# Designing a minibinder for a Thoracicalcarea rhodanese

The target is a rhodanese domain-containing protein from Thoracicalcarea, possibly just one domain of it.

Target sequence: MHSLQAADFAAVKEAVDTGSATIVDVRNPGELQEEGKIPKAINLPLPELKQAMELSAEEFQQKYGCARPGQTEPLILHCKGGIRAAKAAGQLTESGYSNLKVYQGSFADWVSNGGPVEK

Starting binder: MVNLFEILYNMFKNAEKKGDLEKFFKNIAEKDKYDPKDKEIVKALAQLYALVFLKYGIDKAKKYLKYFPDREEILELLEKHGKEYIKEGEKYLQ

Here is the predicted structure of the unmutated complex.
């Protein structure tokens, strides 16, 4: 089974509106500070993602300000243009995550479609 | 083990279905701030390039490649491994 599921703008907007999935932004923090973020997204930067999955629950909460998502929890991964999110999906799959989607157009598509941006 | 090229190929297929290949490559090359020294990403892009060459020919492949600031690294891999990547890519044309 190697087909990774895709999320589009509508699926991400649903996650924002209803909490149907946890939105994971793998951009660097400076990008969120400069450009804003998708509402309710948690920021798990790609360069530290593997290490973040190895933290204790308390260390993760302290560092990221939220609970680490469960391995079967629906997650939507995104970055700015898609490829960092694709790499994150590969890493999380190897860490046991089984319910992943990639928002391929990512933050660029979100802005292009007029999605709300939080700063 | 899920490799990055397989994921990228699925993304490519979705963009191809929508007629958005130019936007797809521009978003990666110009907007996604990936590390150009990330060898896994560069290899996956080279593999995808070989597939574009197979499906659409050299002119289309060159057009998309010129968007990438790290295109010299991609070209180096294609020079060394391009025949292998093309052979592997034939599986995706079926």
């Amino acid at each position: 089974m190697h087909s990774l599921q895709a999320a589009d703008f509508a699926a991400v907007k649903e996650a924002v509106d209803t909490g149907s999935a946890t939105i994971v932004d793998v951009r660097n923090p400076g990008e969120l500070q400069e450009e804003g973020k998708i509402p309710k997204a948690i920021n798990l930067p790609l360069p530290e993602l593997k290490q973040a999955m190895e933290l204790s629950a308390e260390e993760f909460q302290q560092k990221y300000g939220c609970a680490r998502p469960g391995q079967t929890e629906p997650l939507i991964l995104h970055c700015k243009g898609g490829i960092r999110a694709a790499k994150a999906a590969g890493q999380l799959t190897e860490s046991g995550y089984s319910n992943l989607k990639v928002y391929q157009g990512s933050f660029a598509d979100w802005v292009s479609n007029g999605g709300p941006v939080e700063k | 083990m899920v490799n990055l090229f397989e994921i990228l190929y699925n993304m490519f297929k979705n963009a191809e279905k929508k007629g958005d290949l130019e936007k797809f490559f521009k978003n990666i090359a110009e907007k996604d701030k990936y590390d150009p020294k990330d060898k896994e990403i560069v290899k996956a892009l080279a593999q995808l390039y070989a597939l574009v060459f197979l499906k659409y020919g050299i002119d289309k492949a060159k057009k998309y490649l010129k968007y990438f600031p790290d295109r010299e690294e991609i070209l180096e891999l294609l020079e060394k491994h391009g025949k292998e990547y093309i052979k592997e890519g034939e599986k995706y044309l079926q």

However plausible they look, the structures and binding effects here are all predictions, not measurements.

## The first helix and its neighbors

Q: Binder Ile7 rests against the target's Leu4, Ala86 and Ala89. What's the predicted binding verdict on I7T?

A: Unfavorable, with weaker binding than the starting design, which remains the running best. Thr7 keeps Leu4 and Ala86 but loses Ala89. A smaller, more polar side chain probably covers this greasy patch less well.

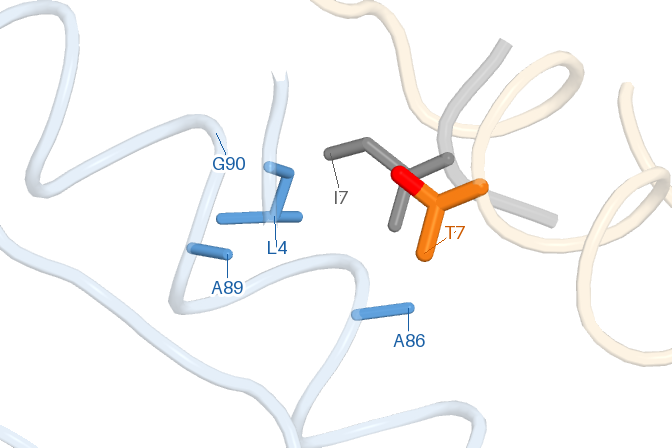
I7T near target Leu4, Ala86 and Ala89, with the old side chain gray, the new one orange and target residues blue. These views use one predicted model apiece and draw its polar contacts as dashes; the description keeps to bonds found in a majority of the models.

Q: Binder Met11 touches target Gly82, Ala86 and Gln104, with a backbone hydrogen bond to Gln104, while binder Asp38 forms a salt bridge with target Lys87. Is the M11I/D38S variant predicted to bind worse than the running best?

A: Yes, far worse, and no reliable bound structure emerges. Serine gives up the charge pairing, and isoleucine, branched near the backbone, may fit poorly. Either could be responsible.

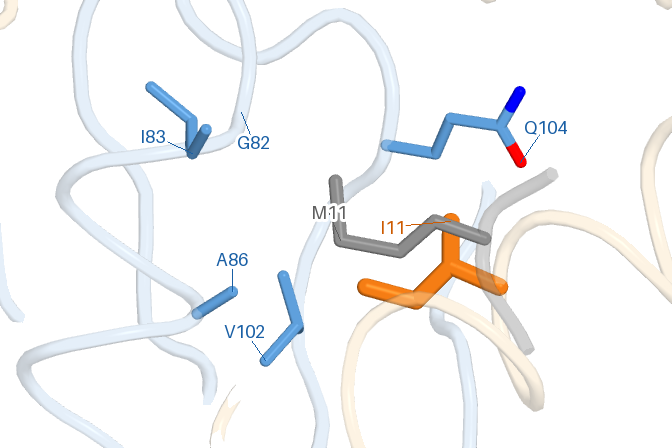
M11I beside target Gly82, Ala86, Val102 and Gln104.

Q: Binder Leu8 leans on target Ile83. Is L8I likely to gain or lose affinity?

A: Likely neither, so the running best stands. Ile8 still meets Ile83, although binder Leu45 loses touch with it. The position seems to accept either hydrophobic shape.

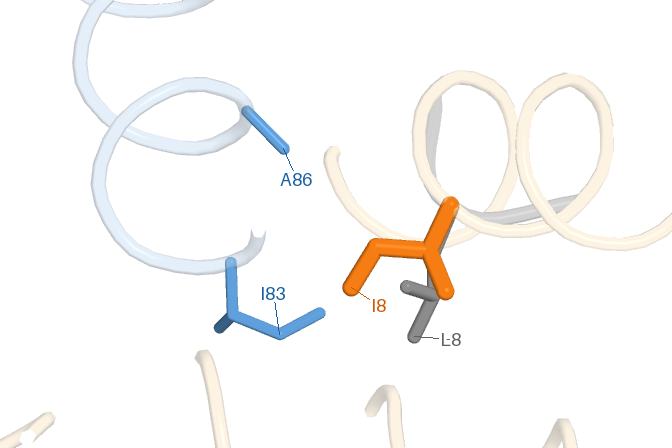
L8I beside target Ile83 and Ala86.

## The second helix and the following loop

Q: Binder Lys31 lies against target Lys80. Does K31N damage the modelled interface?

A: No, it likely benefits binding, and this variant becomes the running best. Asn31 keeps Lys80 and adds target Ala108, while binder Asn27 gains a hydrogen bond to the backbone of target Gly105. A compact, neutral residue plausibly fits better and removes repulsion between the lysines.

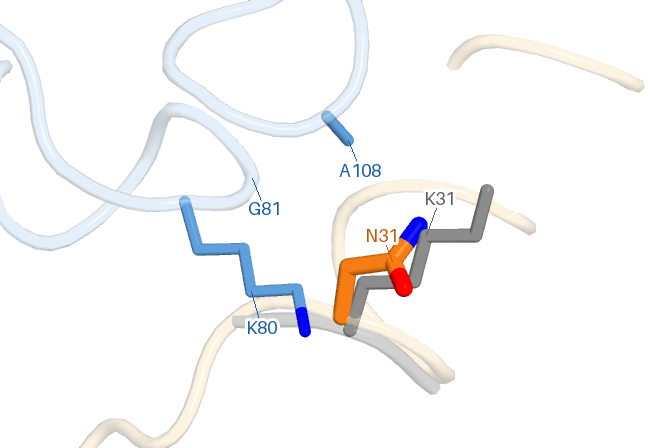
K31N beside target Lys80, Gly81 and Ala108.

Q: Binder Tyr34 sits against target Ile83 and Arg84, and binder Asp38 pairs with target Lys87. How's predicted binding affected by Y34R/D38S?

A: Very negatively, with no trustworthy placement of the binder. Adding a positive charge and removing a negative one probably clashes with this basic stretch of target. D38S appears in both collapses so far, but never alone.

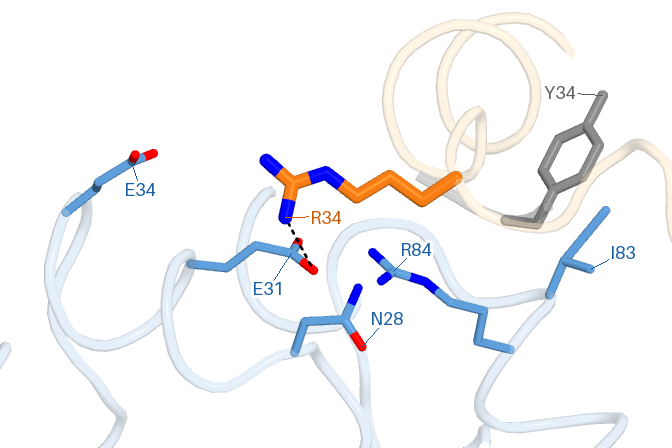
Y34R beside target Glu31, Ile83 and Arg84.

## The hydrophobic face of the first helix

Q: In the running best, binder Ile7 touches target Leu4 and Ala86, and binder Leu8 touches target Ile83. Does predicted binding rise after I7T/L8I?

A: No, it falls. Both positions keep their partners, but binder Leu45 again leaves Ile83. Since L8I alone was neutral earlier, threonine is the likelier cause.

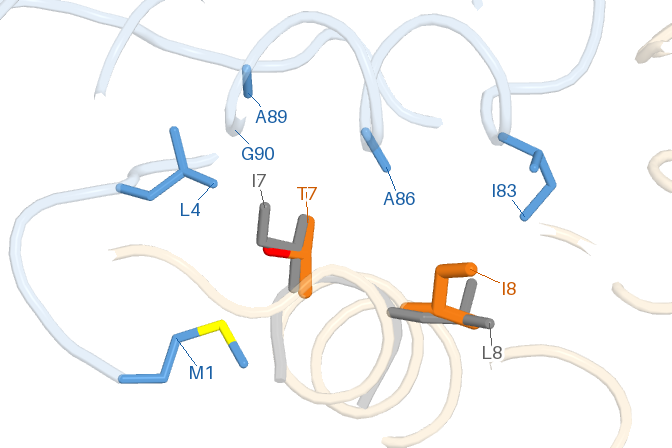
I7T/L8I near target Leu4, Ile83 and Ala86.

Q: Binder Ile7 contacts target Leu4 and Ala86, whereas binder Glu88 has no lasting partner on the target. What's the predicted verdict on I7T/E88V?

A: Unfavorable: weaker binding. Thr7 retains both contacts and Val88 makes none. The contacts don't explain the drop, though it fits the other threonine results.

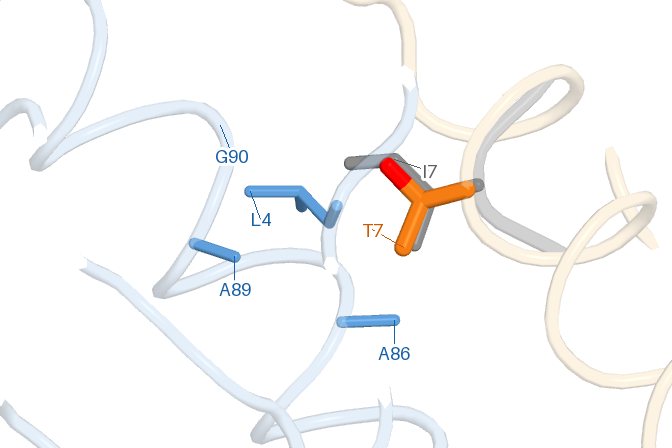
I7T beside target Leu4, Ala86 and Ala89.

Q: With Asn31 in place, binder Ile7 still covers target Leu4 and Ala86. Is I7T alone expected to bind worse than the running best?

A: Yes, it is worse. Thr7 now holds only Ala86. This isolates the mutation on a second background, strengthening the inference that the patch prefers a larger nonpolar side chain.

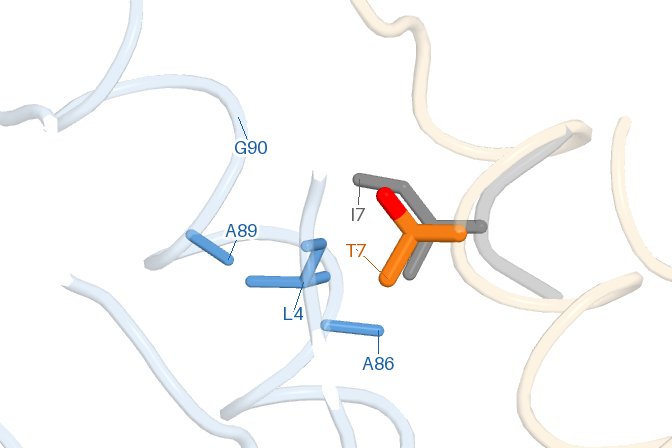
I7T near target Leu4, Ala86, Ala89 and Gly90.

## Around target Ile83 and Arg84

Q: Binder Asp32 hydrogen bonds to the backbone of target Gly82, Ile83 and Arg84 and forms a salt bridge with Arg84. Binder Ile41 rests on target Ile83 and Lys87. Is D32V/I41R likely to gain or lose affinity?

A: Likely to lose a great deal, and the model finds no convincing complex. Aspartate suits the exposed backbone NH groups at the start of a helix, which valine's side chain cannot satisfy. Arginine would also bring positive charge near Lys87. Their separate costs are unknown.

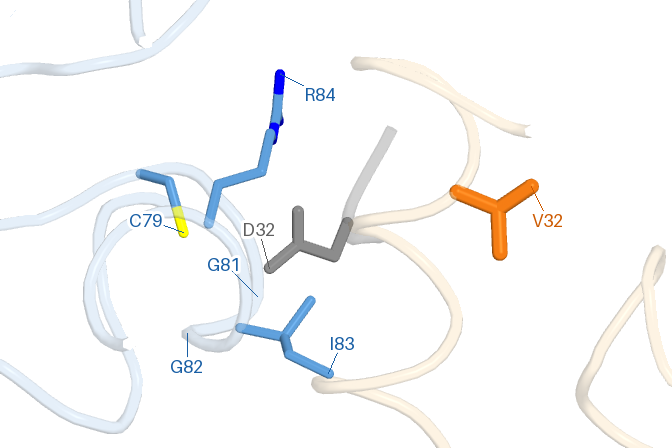
D32V, laid onto the earlier design's pose, beside target Gly81, Gly82, Ile83 and Arg84.

Q: Binder Tyr34 touches target Ile83 and Arg84, while binder Leu48 makes no consistent target contact. Does Y34F/L48F damage the modelled interface?

A: Yes, binding likely suffers. Phe34 keeps Arg84 but loses Ile83, and Phe48 stays off the target. A new salt bridge from binder Lys23 to target Asp109 doesn't compensate. The missing hydroxyl or extra bulk at 48 could be to blame.

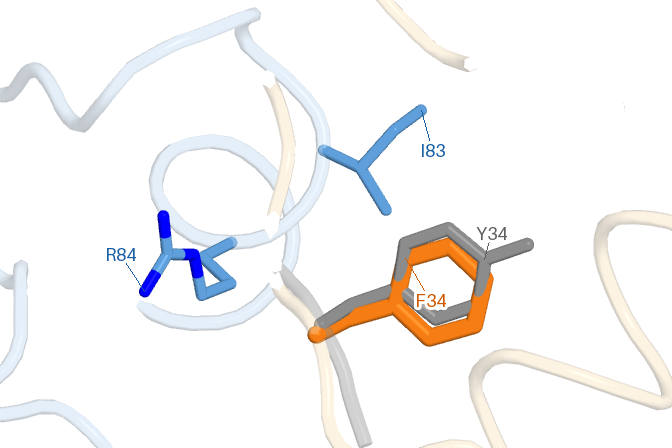
Y34F beside target Ile83 and Arg84.

Q: Binder Asn27 touches target Gly81 and hydrogen bonds to the backbone of Gly105. Binder Lys33 meets target Glu31 and forms a salt bridge with Glu35. How's predicted binding affected by N27W/K33Q?

A: Very negatively. Trp27 keeps the hydrogen bond and spreads onto target Ala108 and Asp109, but Gln33 only grazes its neighbors. Binder Tyr34 also leaves target Arg84, and binder Leu45 leaves target Ile83. The lost salt bridge is a plausible cause, though tryptophan may contribute.

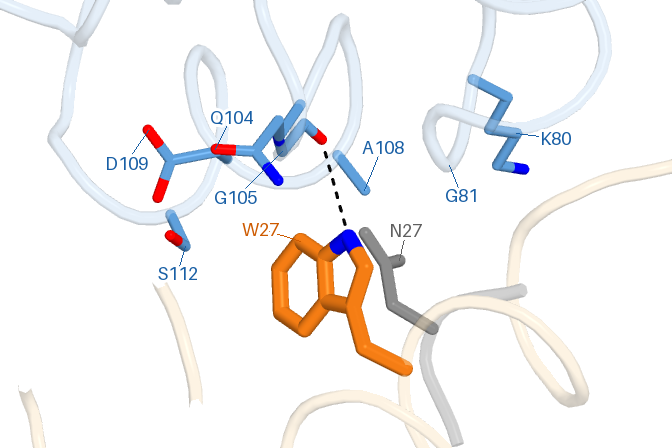
N27W near target Gly81, Gly105, Ala108 and Asp109.

Q: Binder Met11 contacts target Gly82 and Gln104, with a backbone hydrogen bond to the latter, and binder Ile28 touches target Ile83. Does predicted binding rise after M11L/I28M?

A: Yes, it rises, and both mutations join K31N in the running best. Leu11 gives up the hydrogen bond and Gly82 but reaches target Ala6 and Val102 alongside Gln104. Met28 stays on Ile83. Binder Leu8 shifts from Ile83 to target Ala86, and binder Asn14 picks up Ala6. Better hydrophobic packing is a reasonable explanation, but neither mutation can claim it alone.

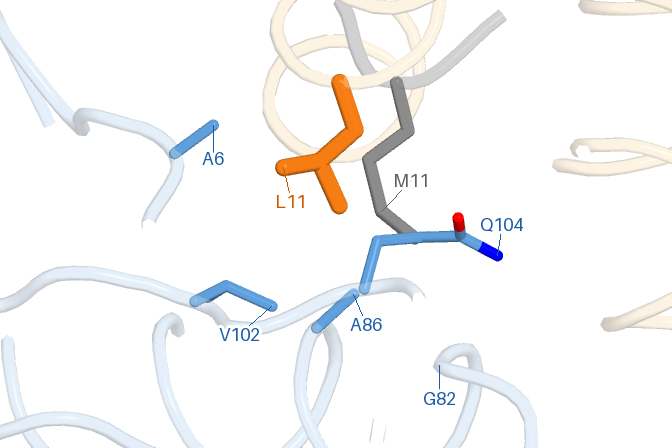
M11L beside target Ala6, Gly82, Val102 and Gln104.

Q: Binder Lys23 has no stable target contact, and binder Tyr34 now touches only target Ile83. What's the predicted verdict on K23D/Y34F?

A: Unfavorable: weaker binding. Asp23 finds no partner, Phe34 keeps Ile83, and binder Asn27 loses target Gly81. Both Y34F variants decline, hinting that the hydroxyl helps, but each carries another mutation.

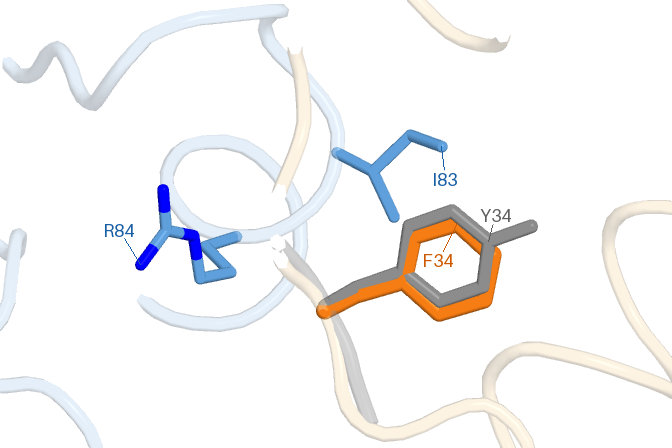
Y34F next to target Ile83 and Arg84.

## Facing the target's glutamates

Q: Binder Met1 brushes target Glu94, and binder Lys33 sits between target Glu31 and Glu35. Is M1E/K33D expected to bind worse than the running best?

A: Yes, it is worse. Glu1 remains marginal, while Asp33 loses the Glu35 salt bridge and puts negative charge near Glu31. That reversal is the more likely culprit.

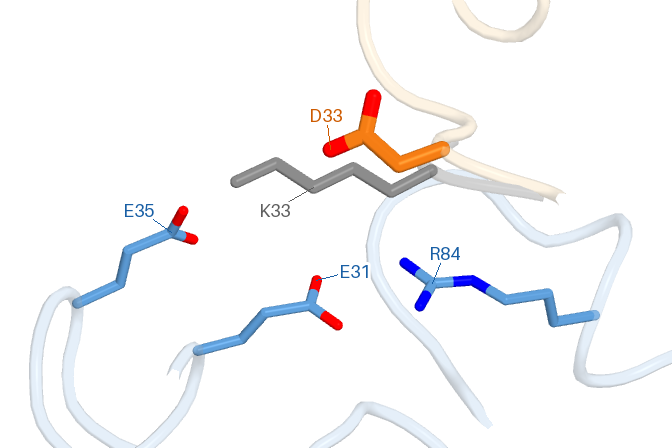
K33D near target Glu31, Glu35 and Arg84.

Q: Binder Lys33 touches target Glu31 and pairs with Glu35. Is K33Y alone likely to gain or lose affinity?

A: Likely to lose heavily. Tyr33 abandons both glutamates for target Arg84, where it packs and makes a backbone hydrogen bond, and binder Asn27 loses target Gly81. Every replacement tried for Lys33 removes its positive charge and accompanies a decline, suggesting that the charge matters.

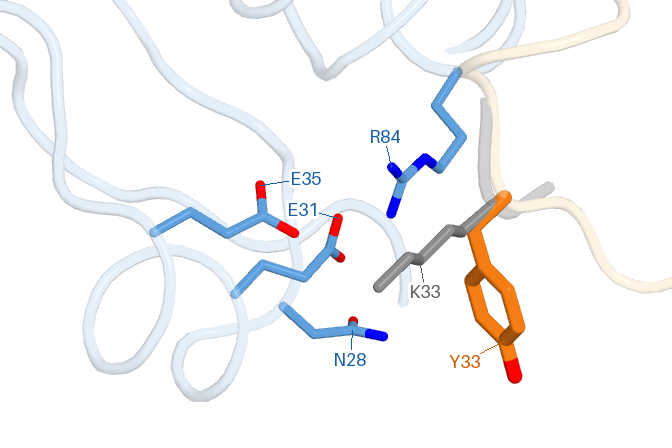
K33Y near target Glu31, Glu35 and Arg84.

## Packing along the first two helices

Q: Binder Asn31 contacts target Lys80 and Ala108. Does N31W damage the modelled interface?

A: Yes, binding likely suffers badly. Trp31 keeps both partners, and binder Asp32 even gains a hydrogen bond to the backbone of target Gly81, though binder Asn27 leaves that glycine. The contacts hardly explain so large a drop, but tryptophan may be too bulky.

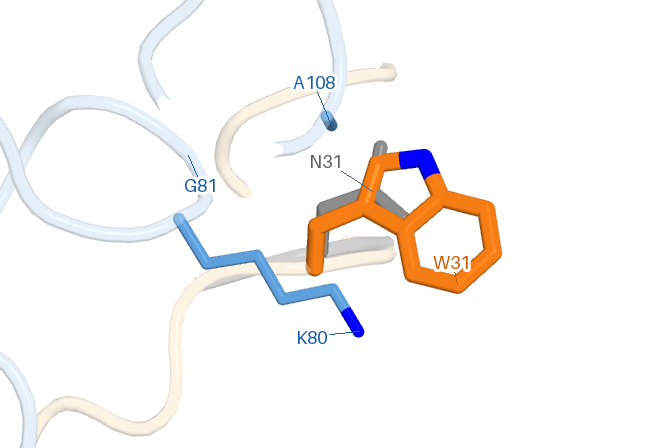
N31W beside target Lys80, Gly81 and Ala108.

Q: Binder Met28 lies on target Ile83. How's predicted binding affected by M28V?

A: Negatively. Val28 still touches Ile83, and binder Leu8 regains contact with it. Valine's shorter reach may fill the space less well, and its branching suits a helix less than methionine does.

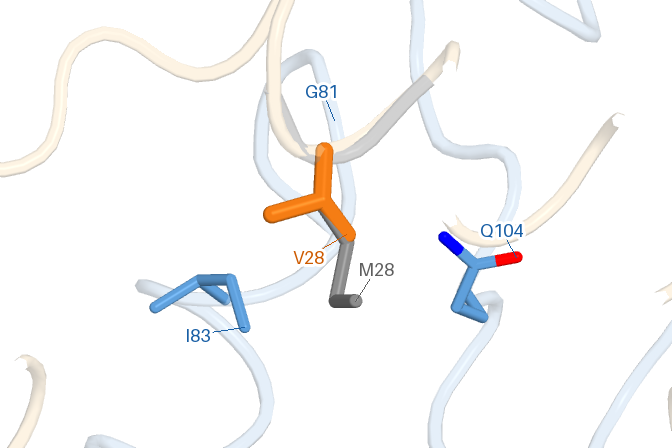
M28V beside target Gly81, Ile83 and Gln104.

Q: Binder Asn27 touches target Gly81 and hydrogen bonds to the backbone of Gln104 and Gly105. Does predicted binding rise after N27H?

A: No, it stays flat, so Asn27 remains. His27 keeps the Gly105 bond and reaches target Ala108 and Asp109, but drops the Gln104 bond, while binder Leu11 and Asn14 lose target Ala6. The gains and losses may cancel.

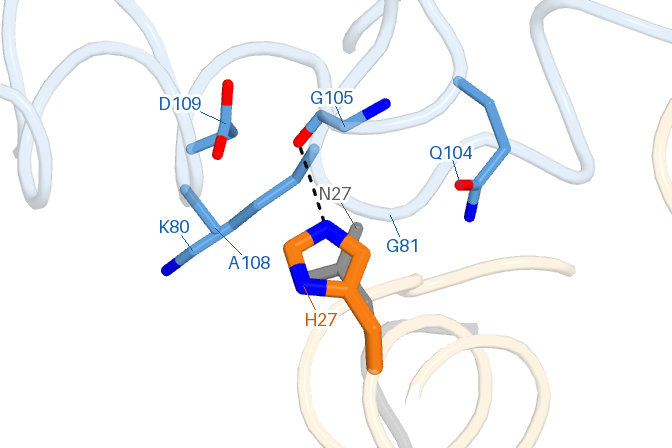
N27H near target Gly81, Gln104, Gly105, Ala108 and Asp109.

Q: Binder Leu4 rests on target Ala86 and Lys87. What's the predicted verdict on L4W?

A: Strongly unfavorable: much weaker binding. Trp4 keeps both contacts, but binder Leu8 loses Ala86. The large ring may prevent the binder's first helix from settling closely.

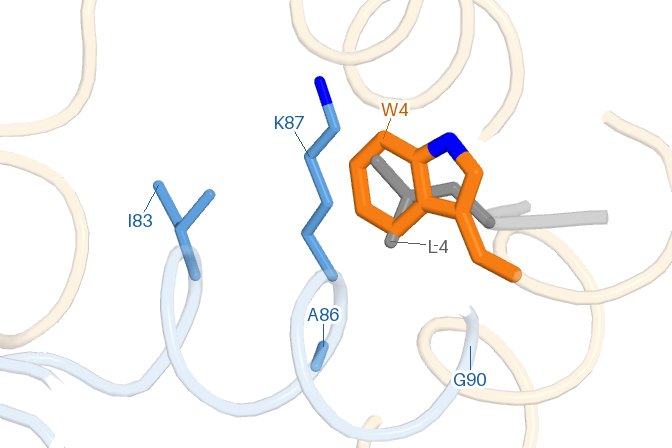
L4W beside target Ile83, Ala86, Lys87 and Gly90.

## What this target wants

The best design carries M11L/I28M/K31N. It is predicted to bind far better than the start, with a confidently modelled interface.

Final binder: MVNLFEILYNLFKNAEKKGDLEKFFKNMAENDKYDPKDKEIVKALAQLYALVFLKYGIDKAKKYLKYFPDREEILELLEKHGKEYIKEGEKYLQ

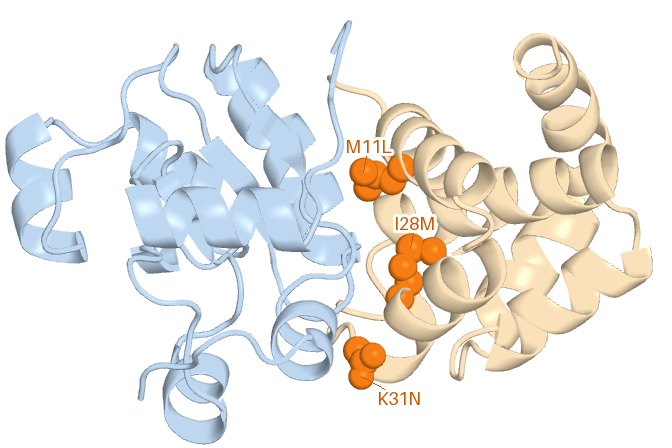
The final complex, with the target pale blue, the binder pale orange and side chains that differ from the start as orange spheres.

The predictions favor medium-sized hydrophobic side chains on the binder's first helix: Leu4, Ile7 and Leu8 over target Ala86, and Leu11 toward target Ala6, Val102 and Gln104. Isoleucine also serves at 8. Binder Met28, Tyr34, Ile41 and Leu45 surround target Ile83.

The favored polar pattern puts binder Asp32 against the target backbone from Gly82 to Arg84, binder Asp38 and Glu40 opposite target Lys87, and binder Lys33 by target Glu31 and Glu35. Support for Asp32, Tyr34, Asp38 and Ile41 comes from contacts and paired mutations, while Glu40 and Leu45 are untested. Binder position 31 prefers small, neutral asparagine beside target Lys80, and 27 accepts asparagine or histidine bonded to the backbone of target Gly105.

The predictions argue against tryptophan at binder positions 4 and 31, threonine at 7, valine at 28, and giving up the positive charge at 33.